# Changing a Minibinder Against Ribosomal Protein bS16

The target was small ribosomal subunit protein bS16 from Chlamydiota: MAVKIRLRQQGRTNRQTYRLVACDTHVKRDGKYLDNLGWYDPFMAENNAKLNEEKTLHWLNLGAEMTHEAKQLIARVAPGIIKQWNDKREARKVKLAAKRRANRKKSAEPAKETGSKKSAK

The starting binder had 89 residues: QSLFETLRFNLGIVLLAQLEHGEDSLRDTLKNLMEYYMREYADKHGIDFERVKKKIYETVERVVKKLSPEELDKIMDEFEEYFEKLINQ

Folding the sequences together gives this model.
């Protein structure tokens, strides 16, 4: 399942507001969503967005990707979310790099070494 | 200035969020948003709001023509500079 965090358009043409949502990547932009993460009103000069940080982190930790505008909004309103997300991504990169090194060491043992493991171990 | 920074940020979010909804819808939203923020600025500095609207409409046409966040930054730099020069004359 591919989940995306995006802004879902709300309101009228002359007074647009948005909902920050988690949704399936294959669903239409303004279609059904999995979870409501907050709101954004560009017509408010101050305090123009509010996010449920716990829910947002929950979806990010499950592997949700953010649209560019969602990431910019979250970075402005709740930068701690972006920091935690980046820290976990860096830790994942280190873990994957270690796994690839282990797999490379395993693959470097040549198939030319007989490969004669006589029994299922 | 805080106002132009806030306006630039909100225009950027709206541009990215509404790219697929057609030029007329985007044009109207950008006009309304800029007018909303610039009315306070015009009042504060004693600028004729019709002059402000004229510059807004010109700027919106440039934004809609380019449809690019990078170009939006350039366009908004010029927009801000226009008014800064105007109030410093």
């Amino acid at each position: 399942m591919a989940v995306k965090i995006r802004l879902r358009q709300q309101g009228r043409t002359n007074r647009q507001t948005y909902r920050l949502v988690a949704c399936d990547t294959h669903v239409k932009r303004d279609g059904k969503y999995l979870d409501n993460l907050g709101w954004y009103d560009p017509f408010m000069a101050e305090n123009n967005a509010k996010l449920n940080e716990e829910k947002t982190l929950h979806w990010l930790n499950l592997g949700a990707e953010m649209t560019h505008e969602a990431k910019q909004l979250i970075a402005r309103v709740a930068p701690g979310i972006i920091k935690q997300w980046n820290d976990k991504r860096e830790a994942r990169k280190v873990k994957l790099a270690a796994k690839r090194r282990a797999n490379r060491k395993k693959s470097a043992e040549p198939a030319k070494e007989t490969g004669s493991k006589k029994s299922a171990k | 200035q805080s106002l132009f920074e806030t306006l630039r940020f909100n225009l950027g979010i709206v541009l990215l969020a509404q790219l697929e909804h057609g030029e007329d819808s985007l044009r109207d939203t950008l006009k309304n948003l800029m007018e909303y923020y610039m009315r306070e600025y015009a009042d504060k500095h004693g600028i004729d709001f019709e002059r402000v609207k004229k510059k807004i409409y010109e700027t919106v046409e440039r934004v809609v023509k380019k449809l690019s966040p990078e170009e939006l930054d350039k366009i908004m730099d010029e927009f801000e500079e226009y008014f800064e020069k105007l109030i410093n004359q």

The binder's first helix lay against target strand residues Tyr18 and Tyr40 and a target helix bearing His68, Glu69, Gln72, Leu73 and Arg76. Its second helix covered the target loop from Pro42 to Ala45.

All structures were modeled, and all binding outcomes were predictions from those models, not measurements. Each trial altered the best design so far, called the incumbent.

## Trial 1: Histidine 21 to aspartate

This change brought a predicted gain in binding and was kept. In the first helix, His21 had only grazed target Gln9 and Arg29. Aspartate hydrogen-bonded to the glutamine and formed a salt bridge with the arginine, so charge pairing plausibly explained the gain.

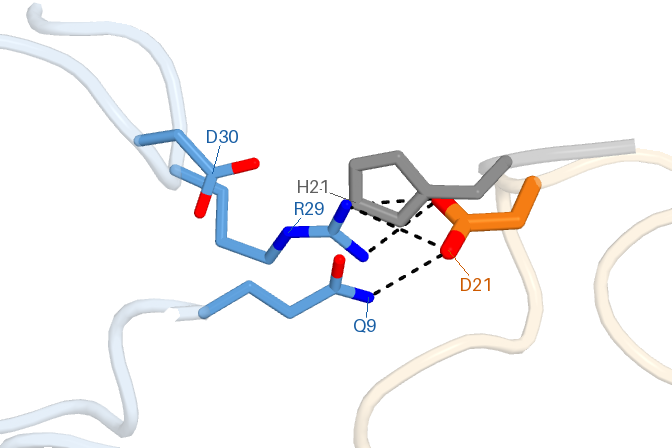
Histidine 21 to aspartate near target Gln9, Arg29 and Asp30, with the old side chain gray, the new one orange and target residues blue. The close-ups each come from a single predicted structure, whose polar contacts are dashed; some don't hold up in repeat predictions, and the text doesn't count them.

## Trial 2: Asparagine 10 to isoleucine

For this variant, predicted binding deteriorated sharply. Asn10, in the first helix, had rested on target Pro42 and hydrogen-bonded to its backbone, as well as to target Tyr40 and Asn48. An isoleucine side chain cannot make such bonds, which may explain why the binder could not be placed reliably.

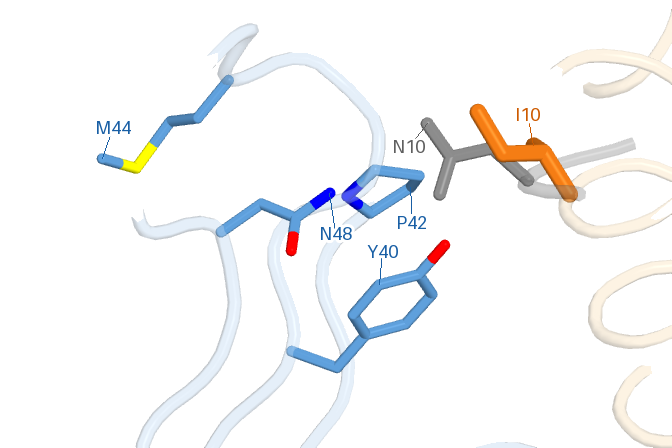
Asparagine 10 to isoleucine beside target Tyr40, Pro42, Met44 and Asn48.

## Trial 3: Glycine 12 to arginine and tyrosine 37 to leucine

Binding was expected to increase, and both changes were carried forward. Arg12 reached target Gln72, where glycine had made no consistent contact. In the second helix, Leu37 stayed against target Ala45 but gave up tyrosine's hydrogen bonds to the backbone of target Pro42 and Met44. Binder Gln18 and Asp21 also lost contact with target Gln9. The contacts did not readily explain the gain.

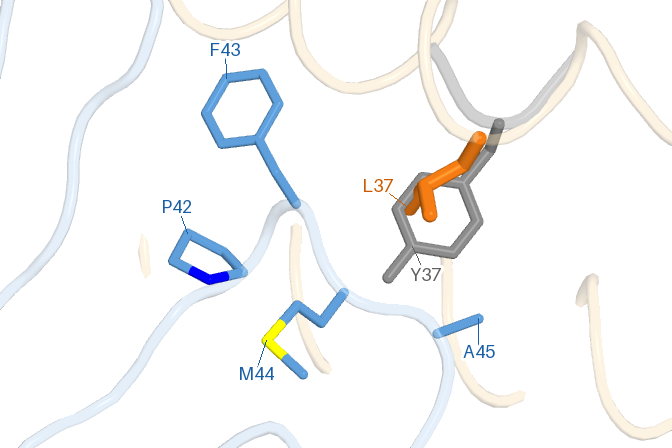
Tyrosine 37 to leucine beside target Pro42, Phe43, Met44 and Ala45.

## Trial 4: Valine 14 to methionine and leucine 16 to valine

These first-helix changes made the binder inferior to the incumbent in predicted binding. Met14 still touched target Pro42, and Val16 still touched target His68 and Glu69. However, binder Phe9 lost target Gln72, and binder Asn32 lost target Phe43. The altered sizes may have shifted the helices.

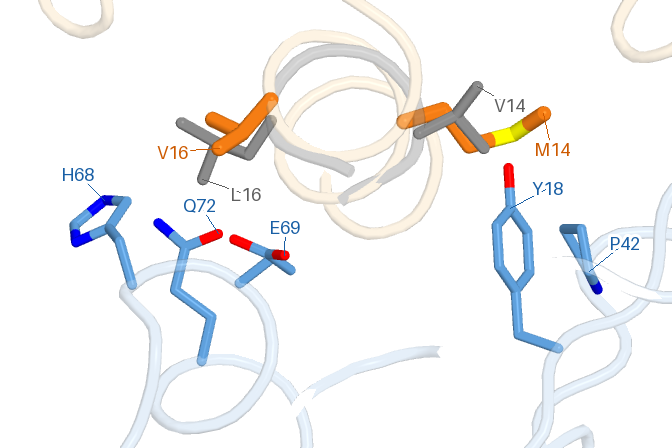
Valine 14 to methionine and leucine 16 to valine among target Tyr18, Pro42, His68, Glu69 and Gln72.

## Trial 5: Leucine 16 to phenylalanine and leucine 33 to glycine

The predicted consequence was a large loss, and no dependable arrangement of the complex emerged. Leu16 had lain against target His68 and Glu69, and Leu33, in the second helix, against target Pro42 and Phe43. The ring might have crowded the first site, while glycine removed a nonpolar side chain from the second and could have loosened the helix.

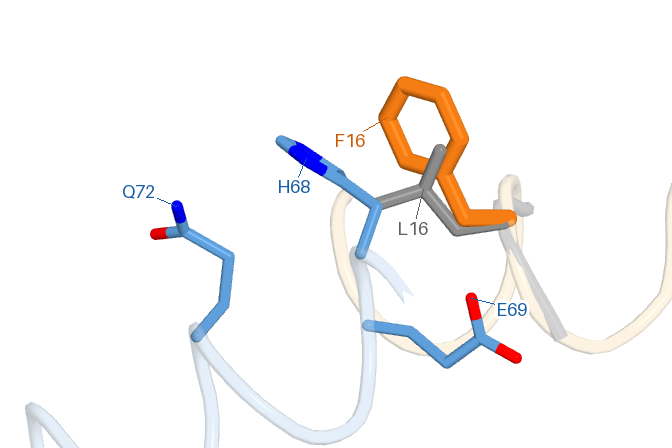
Leucine 16 to phenylalanine near target His68, Glu69 and Gln72.

## Trial 6: Leucine 16 to valine and leucine 37 to phenylalanine

Modeled binding deteriorated greatly. The shorter Val16 retained target Glu69 but lost His68. Phe37 added target Phe43 to its contact with Ala45, and binder Gln18 regained target Gln9, yet these additions did not compensate. Val16 had now appeared in both this loss and trial 4, making it suspect, although it was never tested alone.

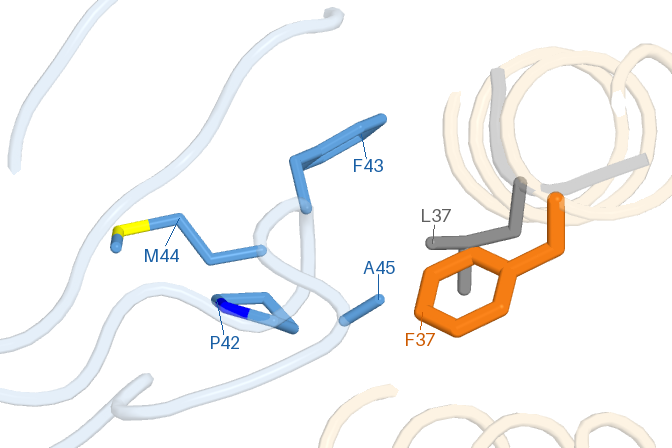
Leucine 37 to phenylalanine beside target Pro42, Phe43, Met44 and Ala45.

## Trial 7: Isoleucine 13 to glutamate

Binding was expected to fall far below the incumbent's. Ile13, in the first helix, had nestled among target Tyr40, Glu69 and Gln72, whereas the variant's position on the target was uncertain. Burying a carboxylate near another glutamate probably incurred both repulsion and the cost of shedding water.

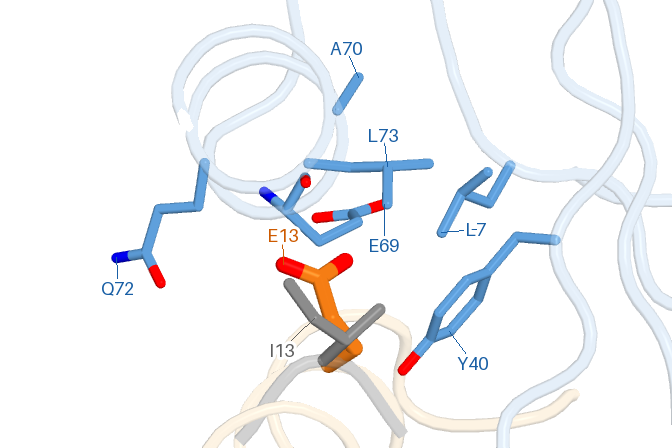
Isoleucine 13 to glutamate, laid onto the earlier design's pose, among target Leu7, Tyr40, Glu69, Ala70, Gln72 and Leu73.

## Trial 8: Leucine 33 to methionine

Methionine presumably made the binder inferior to the incumbent. It touched target Pro42 and Phe43 just as leucine had, so the contacts offered no explanation. Immobilizing its more flexible chain may have carried a cost.

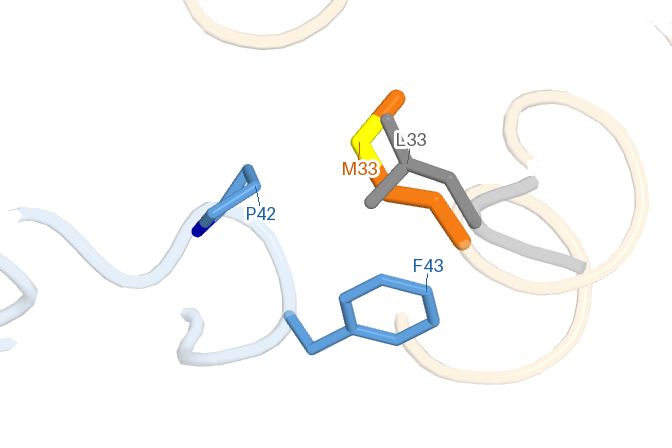
Leucine 33 to methionine against target Pro42 and Phe43.

## Trial 9: Asparagine 10 to phenylalanine

A large loss in binding was predicted, with no trustworthy placement of the binder. Like isoleucine, phenylalanine could not replace the amide's hydrogen bonds to target Tyr40, Asn48 and the Pro42 backbone. Similar results from such different nonpolar shapes suggested that the polar network mattered.

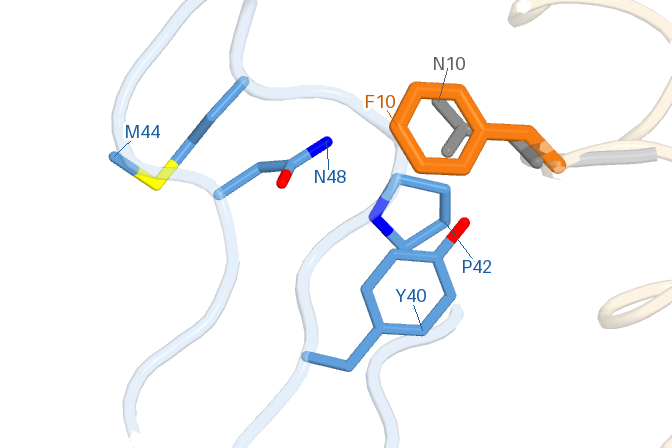
Asparagine 10 to phenylalanine beside target Tyr40, Pro42, Met44 and Asn48.

## Trial 10: Arginine 12 to alanine

Predicted binding remained essentially unchanged, and the incumbent kept Arg12. Alanine lost the contact with target Gln72, which therefore seemed dispensable. The gain in trial 3 might instead have come from Leu37, or from replacing glycine with a better helix former.

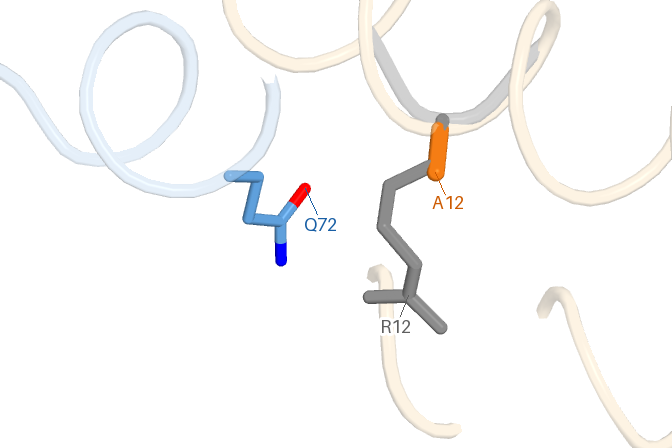
Arginine 12 to alanine near target Gln72.

## Trial 11: Leucine 33 to phenylalanine

Binding was expected to stay about level, so the incumbent stood. The ring covered target Pro42 and Phe43, as leucine had. Binder Gln18 and Asp21 recovered target Gln9, while binder Phe9 lost target Gln72 and binder Val14 lost target Pro42. The site apparently accepted a ring through offsetting adjustments.

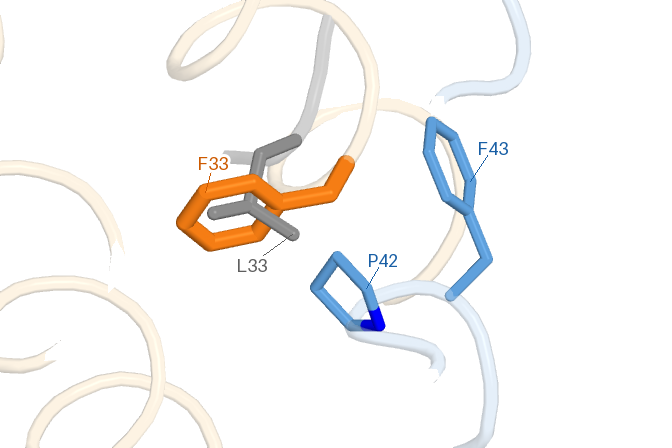
Leucine 33 to phenylalanine against target Pro42 and Phe43.

## Trial 12: Alanine 17 to isoleucine and leucine 33 to tyrosine

This pair left the binder far inferior in predicted binding. Ala17, in the first helix, had touched target Tyr18 and Glu69, its backbone hydrogen-bonding to target Arg29. Ile17 lost that bond while adding contact with target Leu7. Tyr33 retained target Pro42 and Phe43, but binder Arg12 and Val14 lost target Gln72 and Pro42, respectively. Since phenylalanine had been tolerated at 33, bulk at 17 was a plausible cause, though tyrosine's hydroxyl could not be excluded.

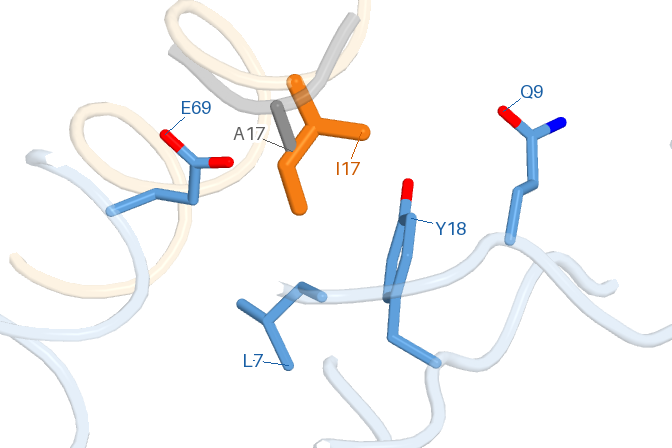
Alanine 17 to isoleucine among target Leu7, Gln9, Tyr18 and Glu69.

## Trial 13: Glutamate 20 to tryptophan and tyrosine 36 to valine

These changes made little predicted difference and were not kept. Trp20, in the first helix, gave up glutamate's salt bridge to target Arg29 and found no lasting partner. Val36, in the second, preserved tyrosine's contact with target Phe43. Binder Leu37 gained target Met44, while binder Arg12 and Ile13 lost target Gln72. Binder Asp21 may have been enough to satisfy the target arginine.

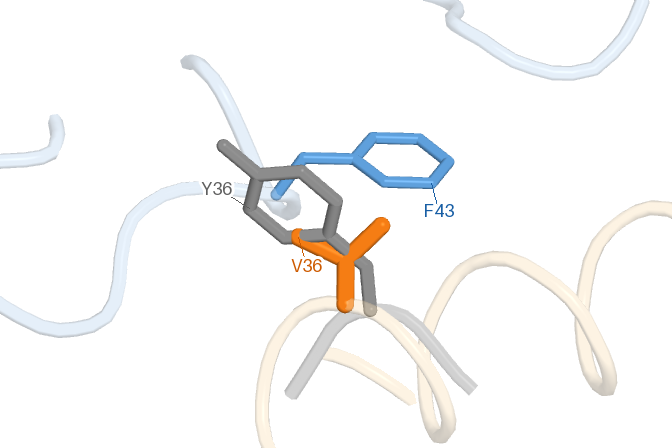
Tyrosine 36 to valine beside target Phe43.

## Trial 14: Threonine 29 to methionine and leucine 33 to isoleucine

Predicted binding improved, and this variant became the incumbent. In the second helix, Thr29 had only brushed target Gln16 and Phe43, whereas the longer Met29 settled against both and reached target Tyr18. Ile33 retained target Pro42 and Phe43. Binder Gln18 gained a hydrogen bond to target Gln9, and binder Arg12 lost target Gln72. Fuller coverage of the aromatic surface probably helped, but neither change was isolated.

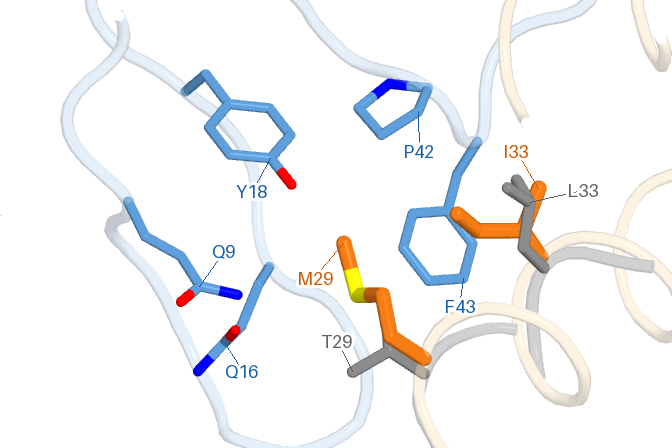
Threonine 29 to methionine and leucine 33 to isoleucine among target Gln9, Gln16, Tyr18, Pro42 and Phe43.

## Trial 15: Isoleucine 13 to phenylalanine

Binding was expected to decrease steeply. The ring kept target Tyr40 but exchanged Gln72 and Leu73 for Leu7, Tyr18 and Glu69. Binder Val14 lost target Tyr18, and binder Leu16 and Ala17 lost target Glu69, although binder Met29 and Asn32 gained target Asn14. The larger side chain appeared to displace the first helix, suggesting that position 13 needed the proper size as well as nonpolar character.

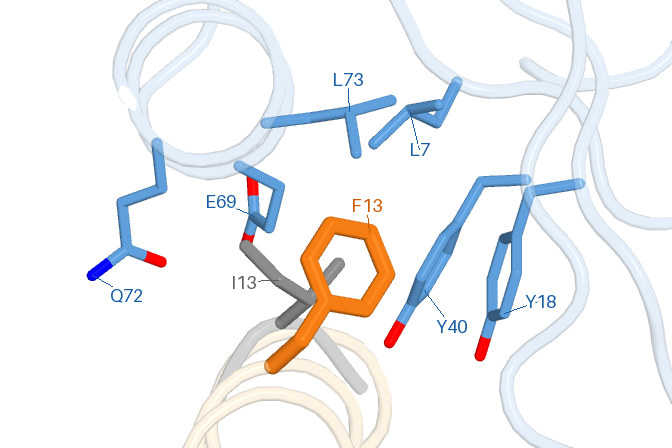
Isoleucine 13 to phenylalanine among target Leu7, Tyr18, Tyr40, Glu69, Gln72 and Leu73.

## Trial 16: Phenylalanine 9 to arginine and alanine 17 to arginine

The variant was predicted to be far inferior to the incumbent, and modeling could not settle where it sat. Phe9, in the first helix, had lain against target Tyr40, Leu73 and Arg76, and Ala17 had fitted close to target Tyr18, Glu69 and Arg29. Each change put a long, positive side chain near a target arginine, so repulsion or crowding at either site was plausible.

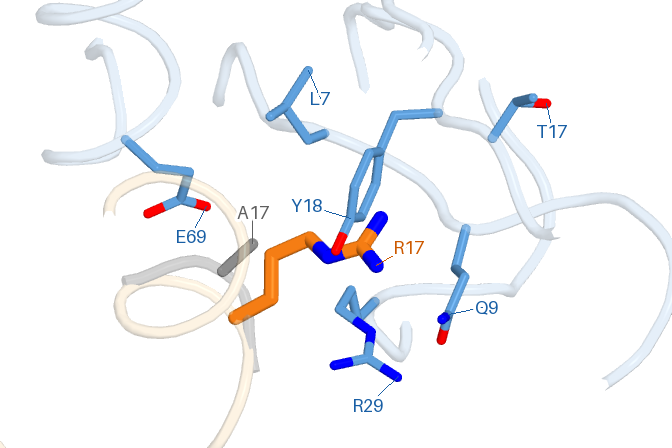
Alanine 17 to arginine, laid onto the earlier design's pose, among target Leu7, Gln9, Thr17, Tyr18, Arg29 and Glu69.

## The resulting design

The best design came from trial 14 and carried Arg12, Asp21, Met29, Ile33 and Leu37. Its interface was modeled with confidence, and its predicted binding far exceeded that of the start.

Its sequence was: QSLFETLRFNLRIVLLAQLEDGEDSLRDMLKNIMEYLMREYADKHGIDFERVKKKIYETVERVVKKLSPEELDKIMDEFEEYFEKLINQ

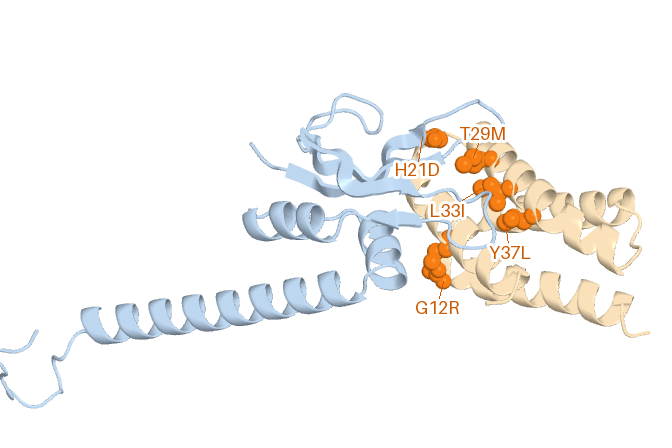
The whole final complex, with the target pale blue, the binder pale orange and side chains differing from the start as orange spheres.

## What the predictions favored

In the binder's first helix, the predictions favored asparagine at 10 for hydrogen bonding to target Tyr40, Asn48 and the Pro42 backbone, a medium-sized aliphatic residue at 13, and an acid at 21 facing target Arg29. Paired changes, though less conclusive, supported keeping Phe9, Val14, Leu16 and the small Ala17.

In the second helix, they favored nonpolar coverage of target Tyr18 and the loop from Pro42 to Ala45, supplied by Met29, Ile33 and Leu37. Positions 12, 20 and 36 appeared more permissive.

The clearest changes to avoid were nonpolar replacements at 10, an acid or aromatic ring at 13 and, less severely, methionine at 33. Added contacts alone did not ensure better predicted binding, particularly when neighboring residues lost theirs.